# Tuning a nanobody against CyaY

The target is the iron-sulfur cluster assembly protein CyaY from Neisseriales.

Target sequence: MTESEFLNLTDGIFSRIEAAIDDAGTDADYLTNGNVLEIEFDNGSKIVVNRHTANQELWIAAKSGGYHFARSGEQWIAARDGAEFFSTLSAAIRDASGEDFQLEA

Starting nanobody, numbered sequentially along the chain: QWQLVESGGGLVQAGGSLRLSCTASGFTVSDAEFGWYRQTAGNEREWVAFIVEGDYKVDADSVEGRFTISRDNAKNTVYLQMNSLKPEDTAVYYCAAWTYDRSRGRYPEYWGQGTPVTVSS

Structure prediction before any mutation:
């Protein structure tokens, strides 16, 4: 996929994450700066979502470590273990917040 | 073999400065995401700073304005510049990297051995 297509697609993903945080009422702030979405929780923990433009991948950094996801069909799949991006991010947000959370369209 | 080696830790008085170094071997720092973490006795490891594509930097609120992560691609090294140190910054500091390993087709997680920092009051 082209760089422009990648950026448009992942802009939509960032927007979905932001909307999901708002809709769930999760007690967190977020800030998008270029390729990076920062999520900061009231307890001071953060999750970083980065889009890696050269490799056309998404990256999540959380307390537990870092995870890379490549586009596979309509999913974002980690080469490491086959994990799916939205499930992984949801689990990281639940762990960081101590609250229930699930990303959905 | 892929390695991260930290250096630069030690004892420093409050208000002082230290620069930690993390030198990578076996992979190129320009192709990786890097983080510094720290761990105090009896607590879980916490991240302190990340550096990602385009040299974008994110730091934790607890160190906001005092610590700066950077990378030097020519030396294959990532740094953490720590200024205005407080006793609360006393911890073992760890460098971590997430980079694509083409020989294994995956993104392994690498950690250094840790470098202890003690800030005396």
């Amino acid at each position: 996929m082209t760089e422009s297509e990648f950026l448009n697609l992942t802009d939509g993903i960032f927007s979905r994450i932001e909307a999901a945080i708002d809709d769930a009422g999760t007690d967190a702030d977020y800030l998008t700066n270029g390729n990076v979405l920062e999520i900061e929780f009231d307890n001071g923990s953060k999750i970083v979502v980065n889009r890696h433009t050269a490799n056309q991948e998404l990256w999540i950094a959380a307390k537990s470590g870092g995870y890379h996801f490549a586009r596979s069909g309509e999913q974002w799949i980690a080469a490491r273990d086959g994990a799916e991006f939205f499930s992984t991010l949801s689990a990281a947000i639940r762990d960081a917040s101590g609250e229930d959370f699930q990303l959905e369209a | 073999q892929w390695q991260l080696v930290e250096s630069g830790g030690g004892l420093v008085q409050a208000g002082g400065s230290l620069r930690l170094s993390c030198t990578a071997s076996g992979f190129t720092v320009s192709d990786a995401e890097f983080g510094w973490y720290r761990q105090t006795a009896g607590n879980e490891r916490e991240w302190v700073a990340f550096i990602v594509e385009g040299d974008y930097k994110v730091d934790a609120d607890s160190v906001e304005g005092r610590f700066t992560i950077s990378r030097d691609n020519a030396k294959n090294t990532v740094y953490l510049q720590m200024n205005s140190l407080k006793p609360e910054d006393t911890a073992v500091y760890y460098c971590a990297a997430w980079t694509y390993d083409r020989s294994r087709g995956r993104y392994p997680e690498y950690w250094g051995q840790g470098t202890p920092v003690t800030v005396s009051s």

Every structure and binding outcome here is a computational prediction, not a measurement.

## 1. Glutamine in place of Glu33

The binder's Glu33, in CDR1, hydrogen-bonds to target His52 and His68 and rests against Trp59. If glutamine replaces it, predicted binding stays about flat, so the starting design remains the parent, the best so far. Gln33 keeps the His68 bond and Trp59 contact, suggesting the charge is dispensable.

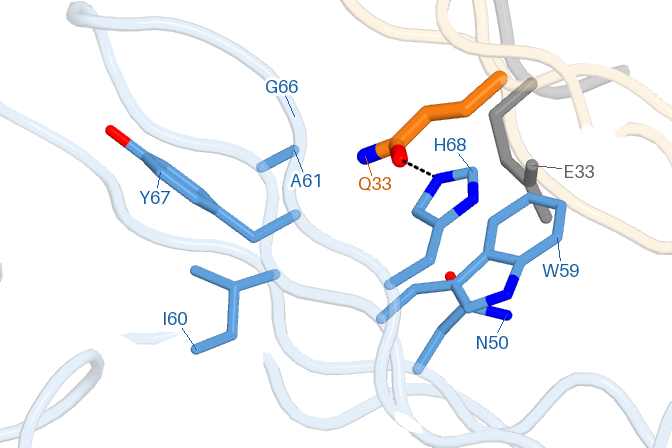
Glutamine (orange) in place of Glu33 (gray), with target residues including Trp59 and His68 in blue. Here and below, any dashes link polar atoms that lie close in one sampled model; the discussion ignores those that don't recur across predictions.

## 2. Leucine in place of Glu53

Glu53, in CDR2, hydrogen-bonds to target Thr53. With leucine here, the modelled interaction should persist largely unchanged. Leu53 leans on target His52 instead, perhaps an even trade.

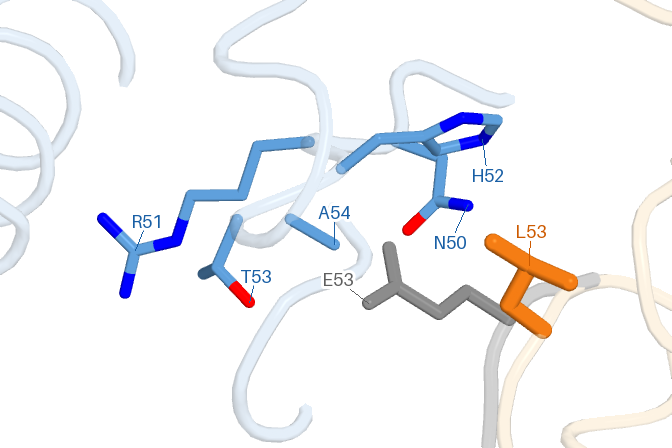
Leucine in place of Glu53, near target His52 and Thr53.

## 3. Glutamine in place of Glu109

Glu109, in CDR3, only grazes target Arg80. The glutamine mutant is predicted to associate less readily than the parent. It has no reliable placement on CyaY, so lost attraction to the arginine is only a possible cause.

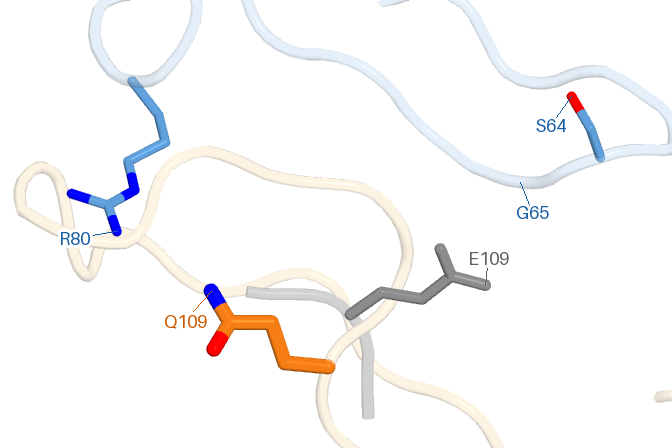
Glutamine in place of Glu109, near target Ser64 and Arg80.

## 4. Isoleucine in place of Phe50

Phe50, in CDR2, lies against target Trp59 and Ala61. If isoleucine takes over, predicted binding goes up, and this mutant becomes the parent. Ile50 touches target Val48 and Trp59, while binder Glu46 and Trp47 gain contacts with target Lys63, including a bond between backbones. The smaller, branched side chain may let the neighboring framework settle closer.

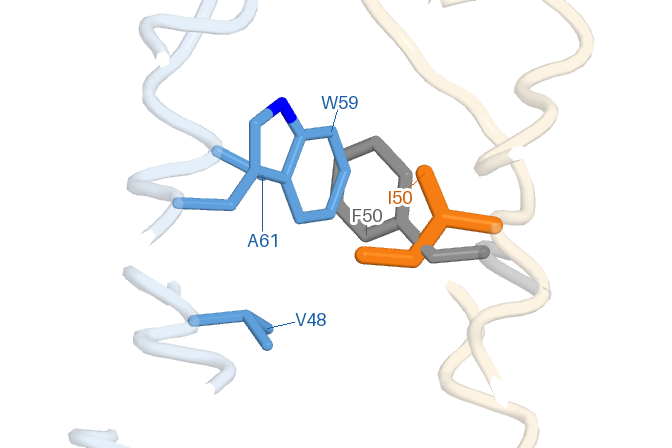
Isoleucine in place of Phe50, near target Val48, Trp59 and Ala61.

## 5. Tryptophan in place of Glu109

In the new parent, Glu109 forms a salt bridge with target Arg80. When tryptophan is substituted, the interaction is expected to weaken sharply. No dependable bound arrangement emerges, but both replacements here remove a negative charge, which suggests that charge matters.

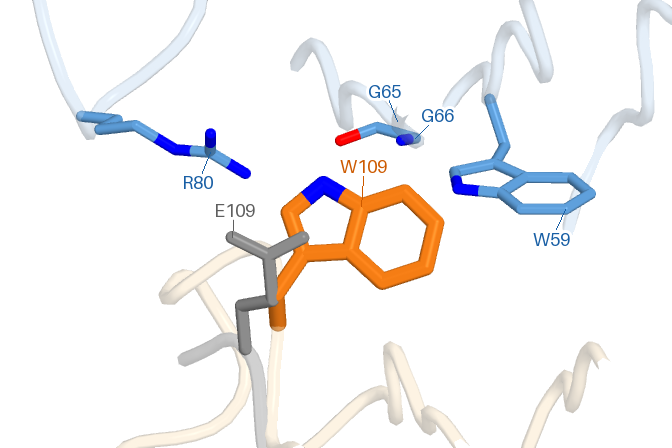
Tryptophan in place of Glu109, overlaid on the parent's pose near target Trp59 and Arg80.

## 6. Aspartate in place of Glu33, alanine in place of Val52

Binder Glu33 now bonds to target Asn50 and His68, while Val52, in CDR2, touches target Asn50 and Trp59. The double mutant is predicted to associate far less readily, and its position is uncertain. Both side chains shorten and may fall out of reach, though their effects cannot be separated.

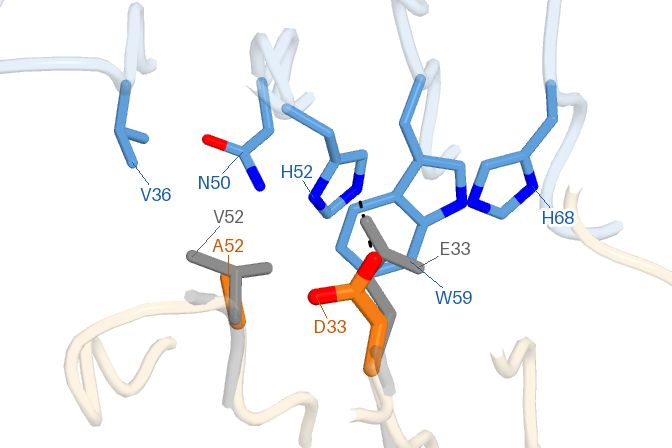
Aspartate and alanine in place of Glu33 and Val52, near target Asn50, Trp59 and His68.

## 7. Glutamate in place of Pro108

Pro108, in CDR3, makes no lasting contact with CyaY. If it becomes glutamate, predicted binding rises, and the substitution is carried forward. Glu108 has no steady partner either. Elsewhere, binder Glu33 bonds to target His52 and binder Glu44 to target Ser64, while the bond to target Thr53 disappears. The benefit is probably indirect.

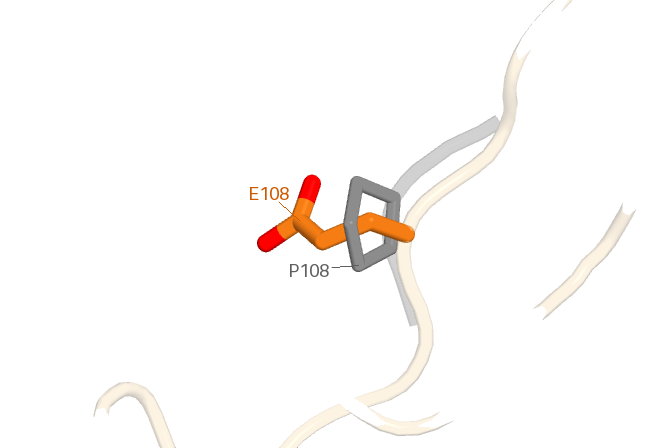
Glutamate in place of Pro108, with no target residue close enough to draw.

## 8. Proline in place of Thr99, serine in place of Arg102

Neither of these CDR3 residues consistently touches the target. The double mutant is predicted to associate more readily than the parent and takes its place. Neither new residue engages CyaY steadily, so contacts do not explain the gain, and neither substitution can be credited alone.

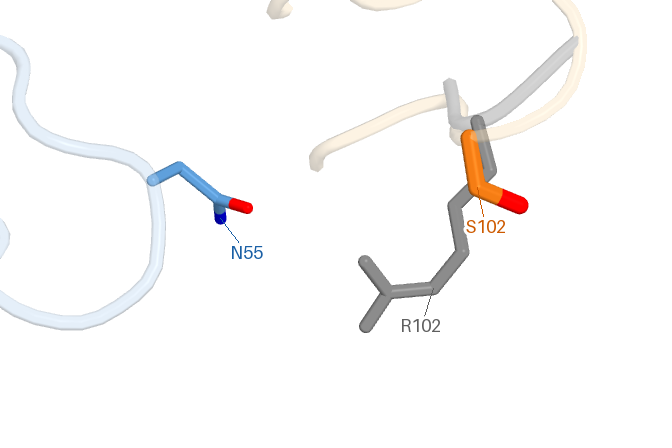
Serine in place of Arg102, near target Asn55.

## 9. Serine in place of Val52

Binder Val52 sits against target Asn50 and Trp59. If serine replaces it, predicted binding goes down. Ser52 merely brushes target Val36 and Asn50, and the framework contact from Glu44 to target Ser64 is lost. A small polar group probably cannot cover the tryptophan ring as valine does.

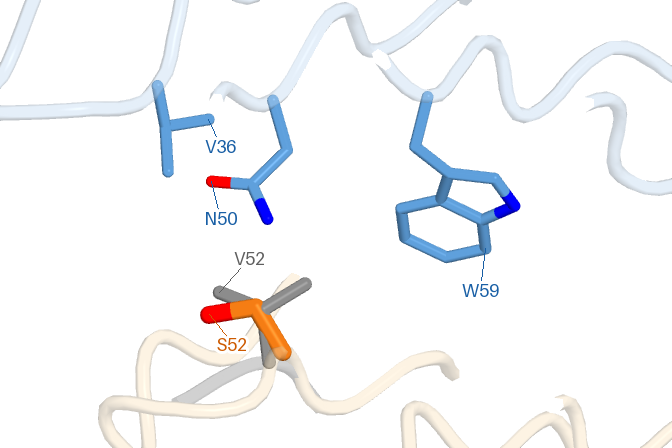
Serine in place of Val52, near target Val36, Asn50 and Trp59.

## 10. Arginine in place of Tyr100

Tyr100, in CDR3, rests on target Asn55. With arginine here, the modelled interaction should weaken. Arg100 still reaches Asn55, but bonds to target Asn50 and Ser64 vanish elsewhere. Trading a ring for a flexible, charged chain may shift how the binder sits.

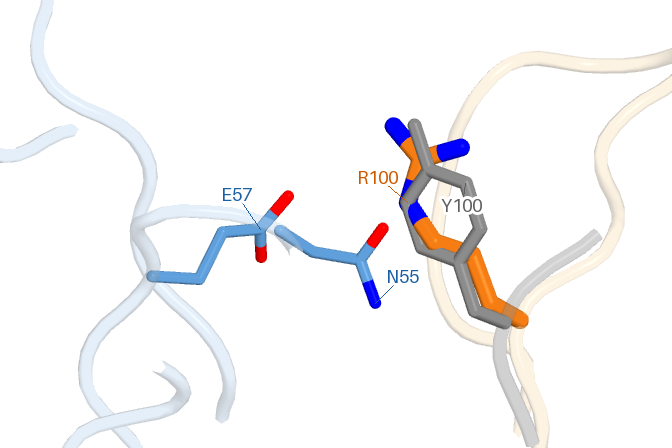
Arginine in place of Tyr100, near target Asn55 and Glu57.

## 11. Proline in place of Val52, isoleucine in place of Trp98

Binder Val52 contacts target Asn50 and Trp59. Trp98, in CDR3, covers target Trp59, Gly66 and His68 and bonds to the Gly66 backbone. This mutant is predicted to associate far less readily, with no trustworthy bound structure. Proline could distort CDR2, and isoleucine lacks tryptophan's broad ring and hydrogen-bond donor. Either or both could be responsible.

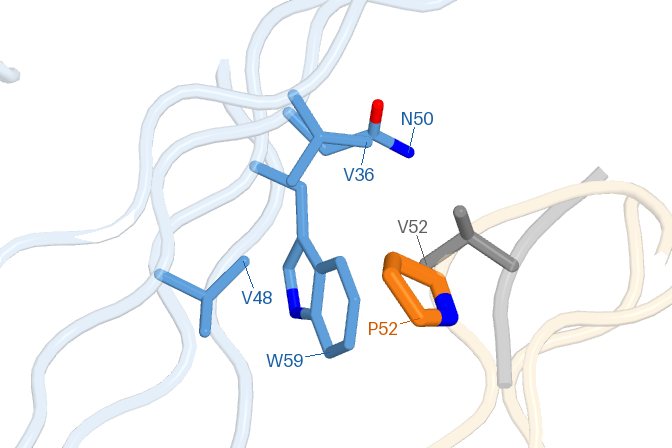
Proline in place of Val52, near target Asn50 and Trp59.

## 12. Histidine in place of Val58, asparagine in place of Tyr107

Val58, in CDR2, touches target Glu38 and Val48. Tyr107, in CDR3, lies among target His52, Asn55, Glu57 and His68. If both are substituted, predicted binding falls steeply. His58 meets target Val36 instead, and Asn107 has no stable contact. Losing the aromatic ring is a plausible cause, but the histidine may contribute too.

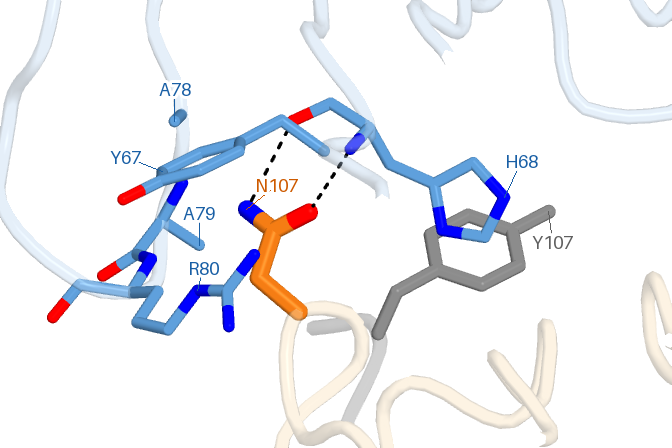
Asparagine in place of Tyr107, with the parent overlaid on the mutant's pose near target His68 and Arg80.

## 13. Aspartate in place of Glu53

In this parent, Glu53 hydrogen-bonds to target His52. When it is shortened to aspartate, the interaction is expected to hold about steady, and the parent stays. Asp53 bonds to target Asn35, suggesting this position can switch partners at little cost.

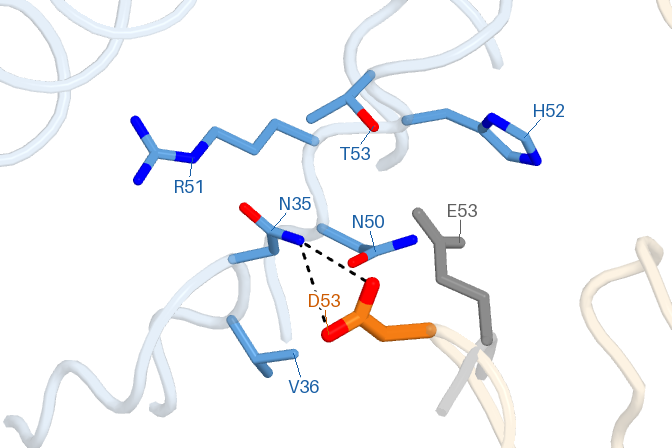
Aspartate in place of Glu53, near target Asn35 and His52.

## 14. Phenylalanine in place of Glu33, serine in place of Asp101

Binder Glu33 bonds to target Asn50, His52 and His68, whereas Asp101, in CDR3, has no regular target partner. The mutant is predicted to associate much less readily. Phe33 lies against target Trp59, Ala61 and Gly66, and Ser101 skims target Asn55. The missing hydrogen bonds are a likely cause, though neither substitution is tested alone.

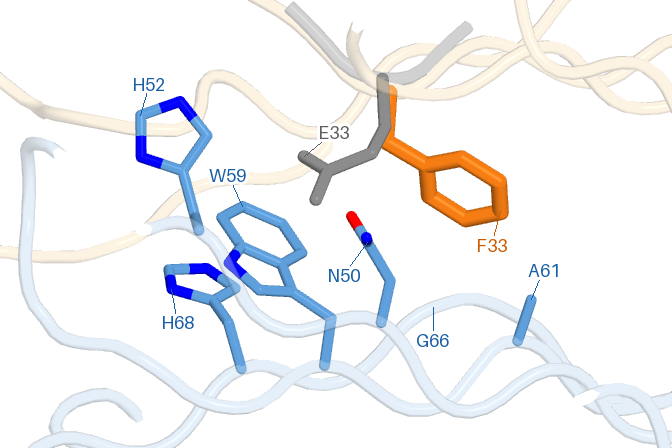
Phenylalanine in place of Glu33, near target Asn50, His52, Trp59 and His68.

## 15. Methionine in place of Ile50

Binder Ile50 presses against target Trp59. If methionine replaces it, predicted binding drops sharply. Met50 keeps that contact and reaches target Ala61, as phenylalanine does, but framework bonds to target Ala62 and Ser64 are lost. The longer chain may nudge the framework away.

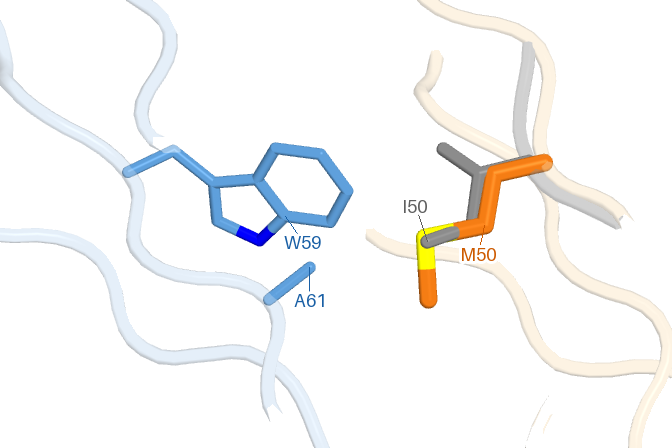
Methionine in place of Ile50, near target Trp59 and Ala61.

## 16. Glutamine in place of Ile50

Binder Ile50 offers target Trp59 a purely nonpolar surface. With glutamine here, the modelled interaction should weaken greatly. Gln50 still meets Trp59, but binder Tyr37 and Glu44 leave target Ser64, and Glu44 pairs with target Lys63. Across the residues tried here, a compact, branched hydrophobic shape seems to fit best.

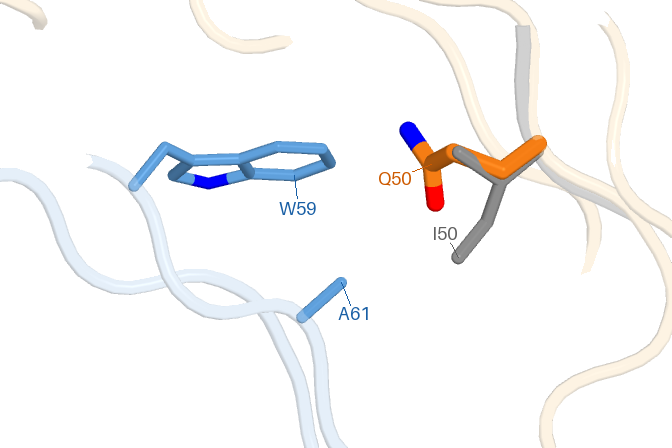
Glutamine in place of Ile50, near target Trp59 and Ala61.

## 17. Phenylalanine in place of Tyr107

Binder Tyr107 hydrogen-bonds to target His52 and Asn55. The phenylalanine mutant is predicted to associate about as readily as the parent, which is retained. Those bonds disappear, yet the ring still nestles among target His52, Asn55, Glu57 and His68, suggesting it matters more than the hydroxyl.

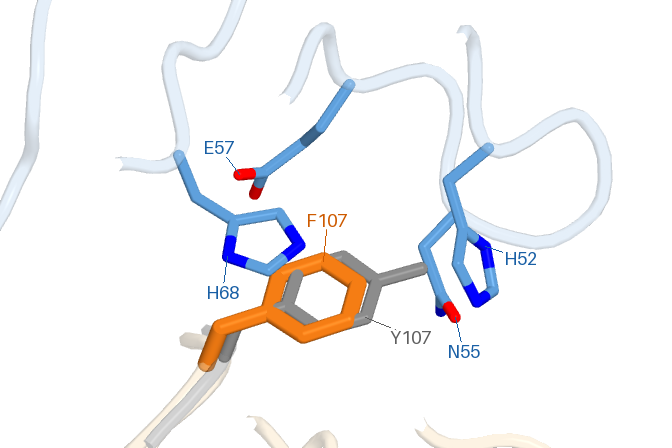
Phenylalanine in place of Tyr107, near target His52, Asn55, Glu57 and His68.

## 18. Tyrosine in place of Glu53

Binder Glu53 again starts out bonded to target His52. When tyrosine is substituted, the interaction is expected to weaken. Tyr53 rests against His52, while bonds to target Asn50 and Ser64 are lost elsewhere. Since leucine and aspartate are tolerated, bulk seems a likelier cause than lost charge.

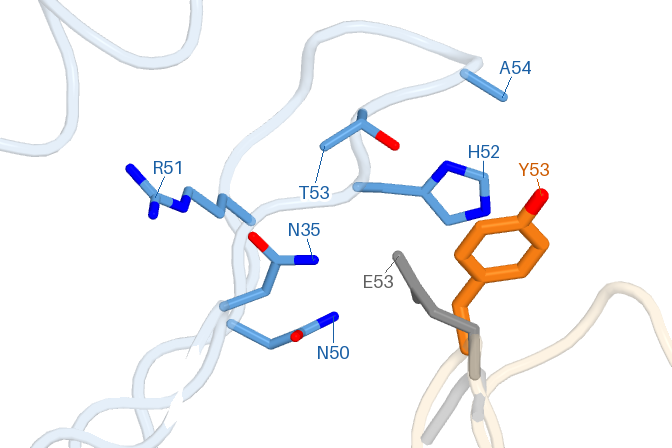
Tyrosine in place of Glu53, near target Asn35, Asn50 and His52.

## What CyaY wants from a binder

The best design is mutant 8, with Ile50, Pro99, Ser102 and Glu108. It is predicted to bind far better than the start, with a confidently modelled interface.

Final sequence: QWQLVESGGGLVQAGGSLRLSCTASGFTVSDAEFGWYRQTAGNEREWVAIIVEGDYKVDADSVEGRFTISRDNAKNTVYLQMNSLKPEDTAVYYCAAWPYDSSRGRYEEYWGQGTPVTVSS

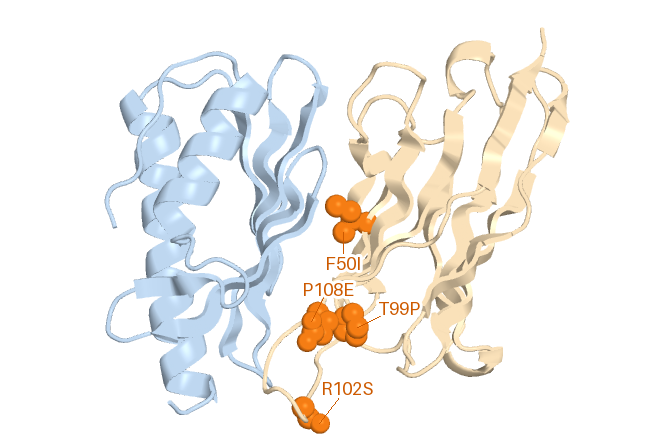
The final complex, with CyaY pale blue, the binder pale orange and the substituted side chains as orange spheres.

The predictions favor nonpolar cover for target Trp59, supplied by the binder's compact Ile50 and Val52 alongside Trp98. Next to that patch, they favor a hydrogen-bonding glutamate or glutamine at binder position 33, aromatic rings at 100 and 107, and glutamate at 109 near target Arg80. They also favor Glu108 and the Pro99 and Ser102 pair, for reasons direct contacts leave open.

Binder Tyr56 and Val58 extend the interface around target Glu38, while framework residues Tyr37, Glu44, Glu46 and Trp47 hold the target's Lys63 and Ser64 loop. Many mutants with weaker predicted binding lose part of that grip.

The predictions argue against long, flexible side chains at binder position 50, serine at 52, tyrosine at the otherwise tolerant 53, arginine at 100 and removing the charge at 109. Val58 and Trp98 are prudent to keep, although each is changed only alongside another substitution.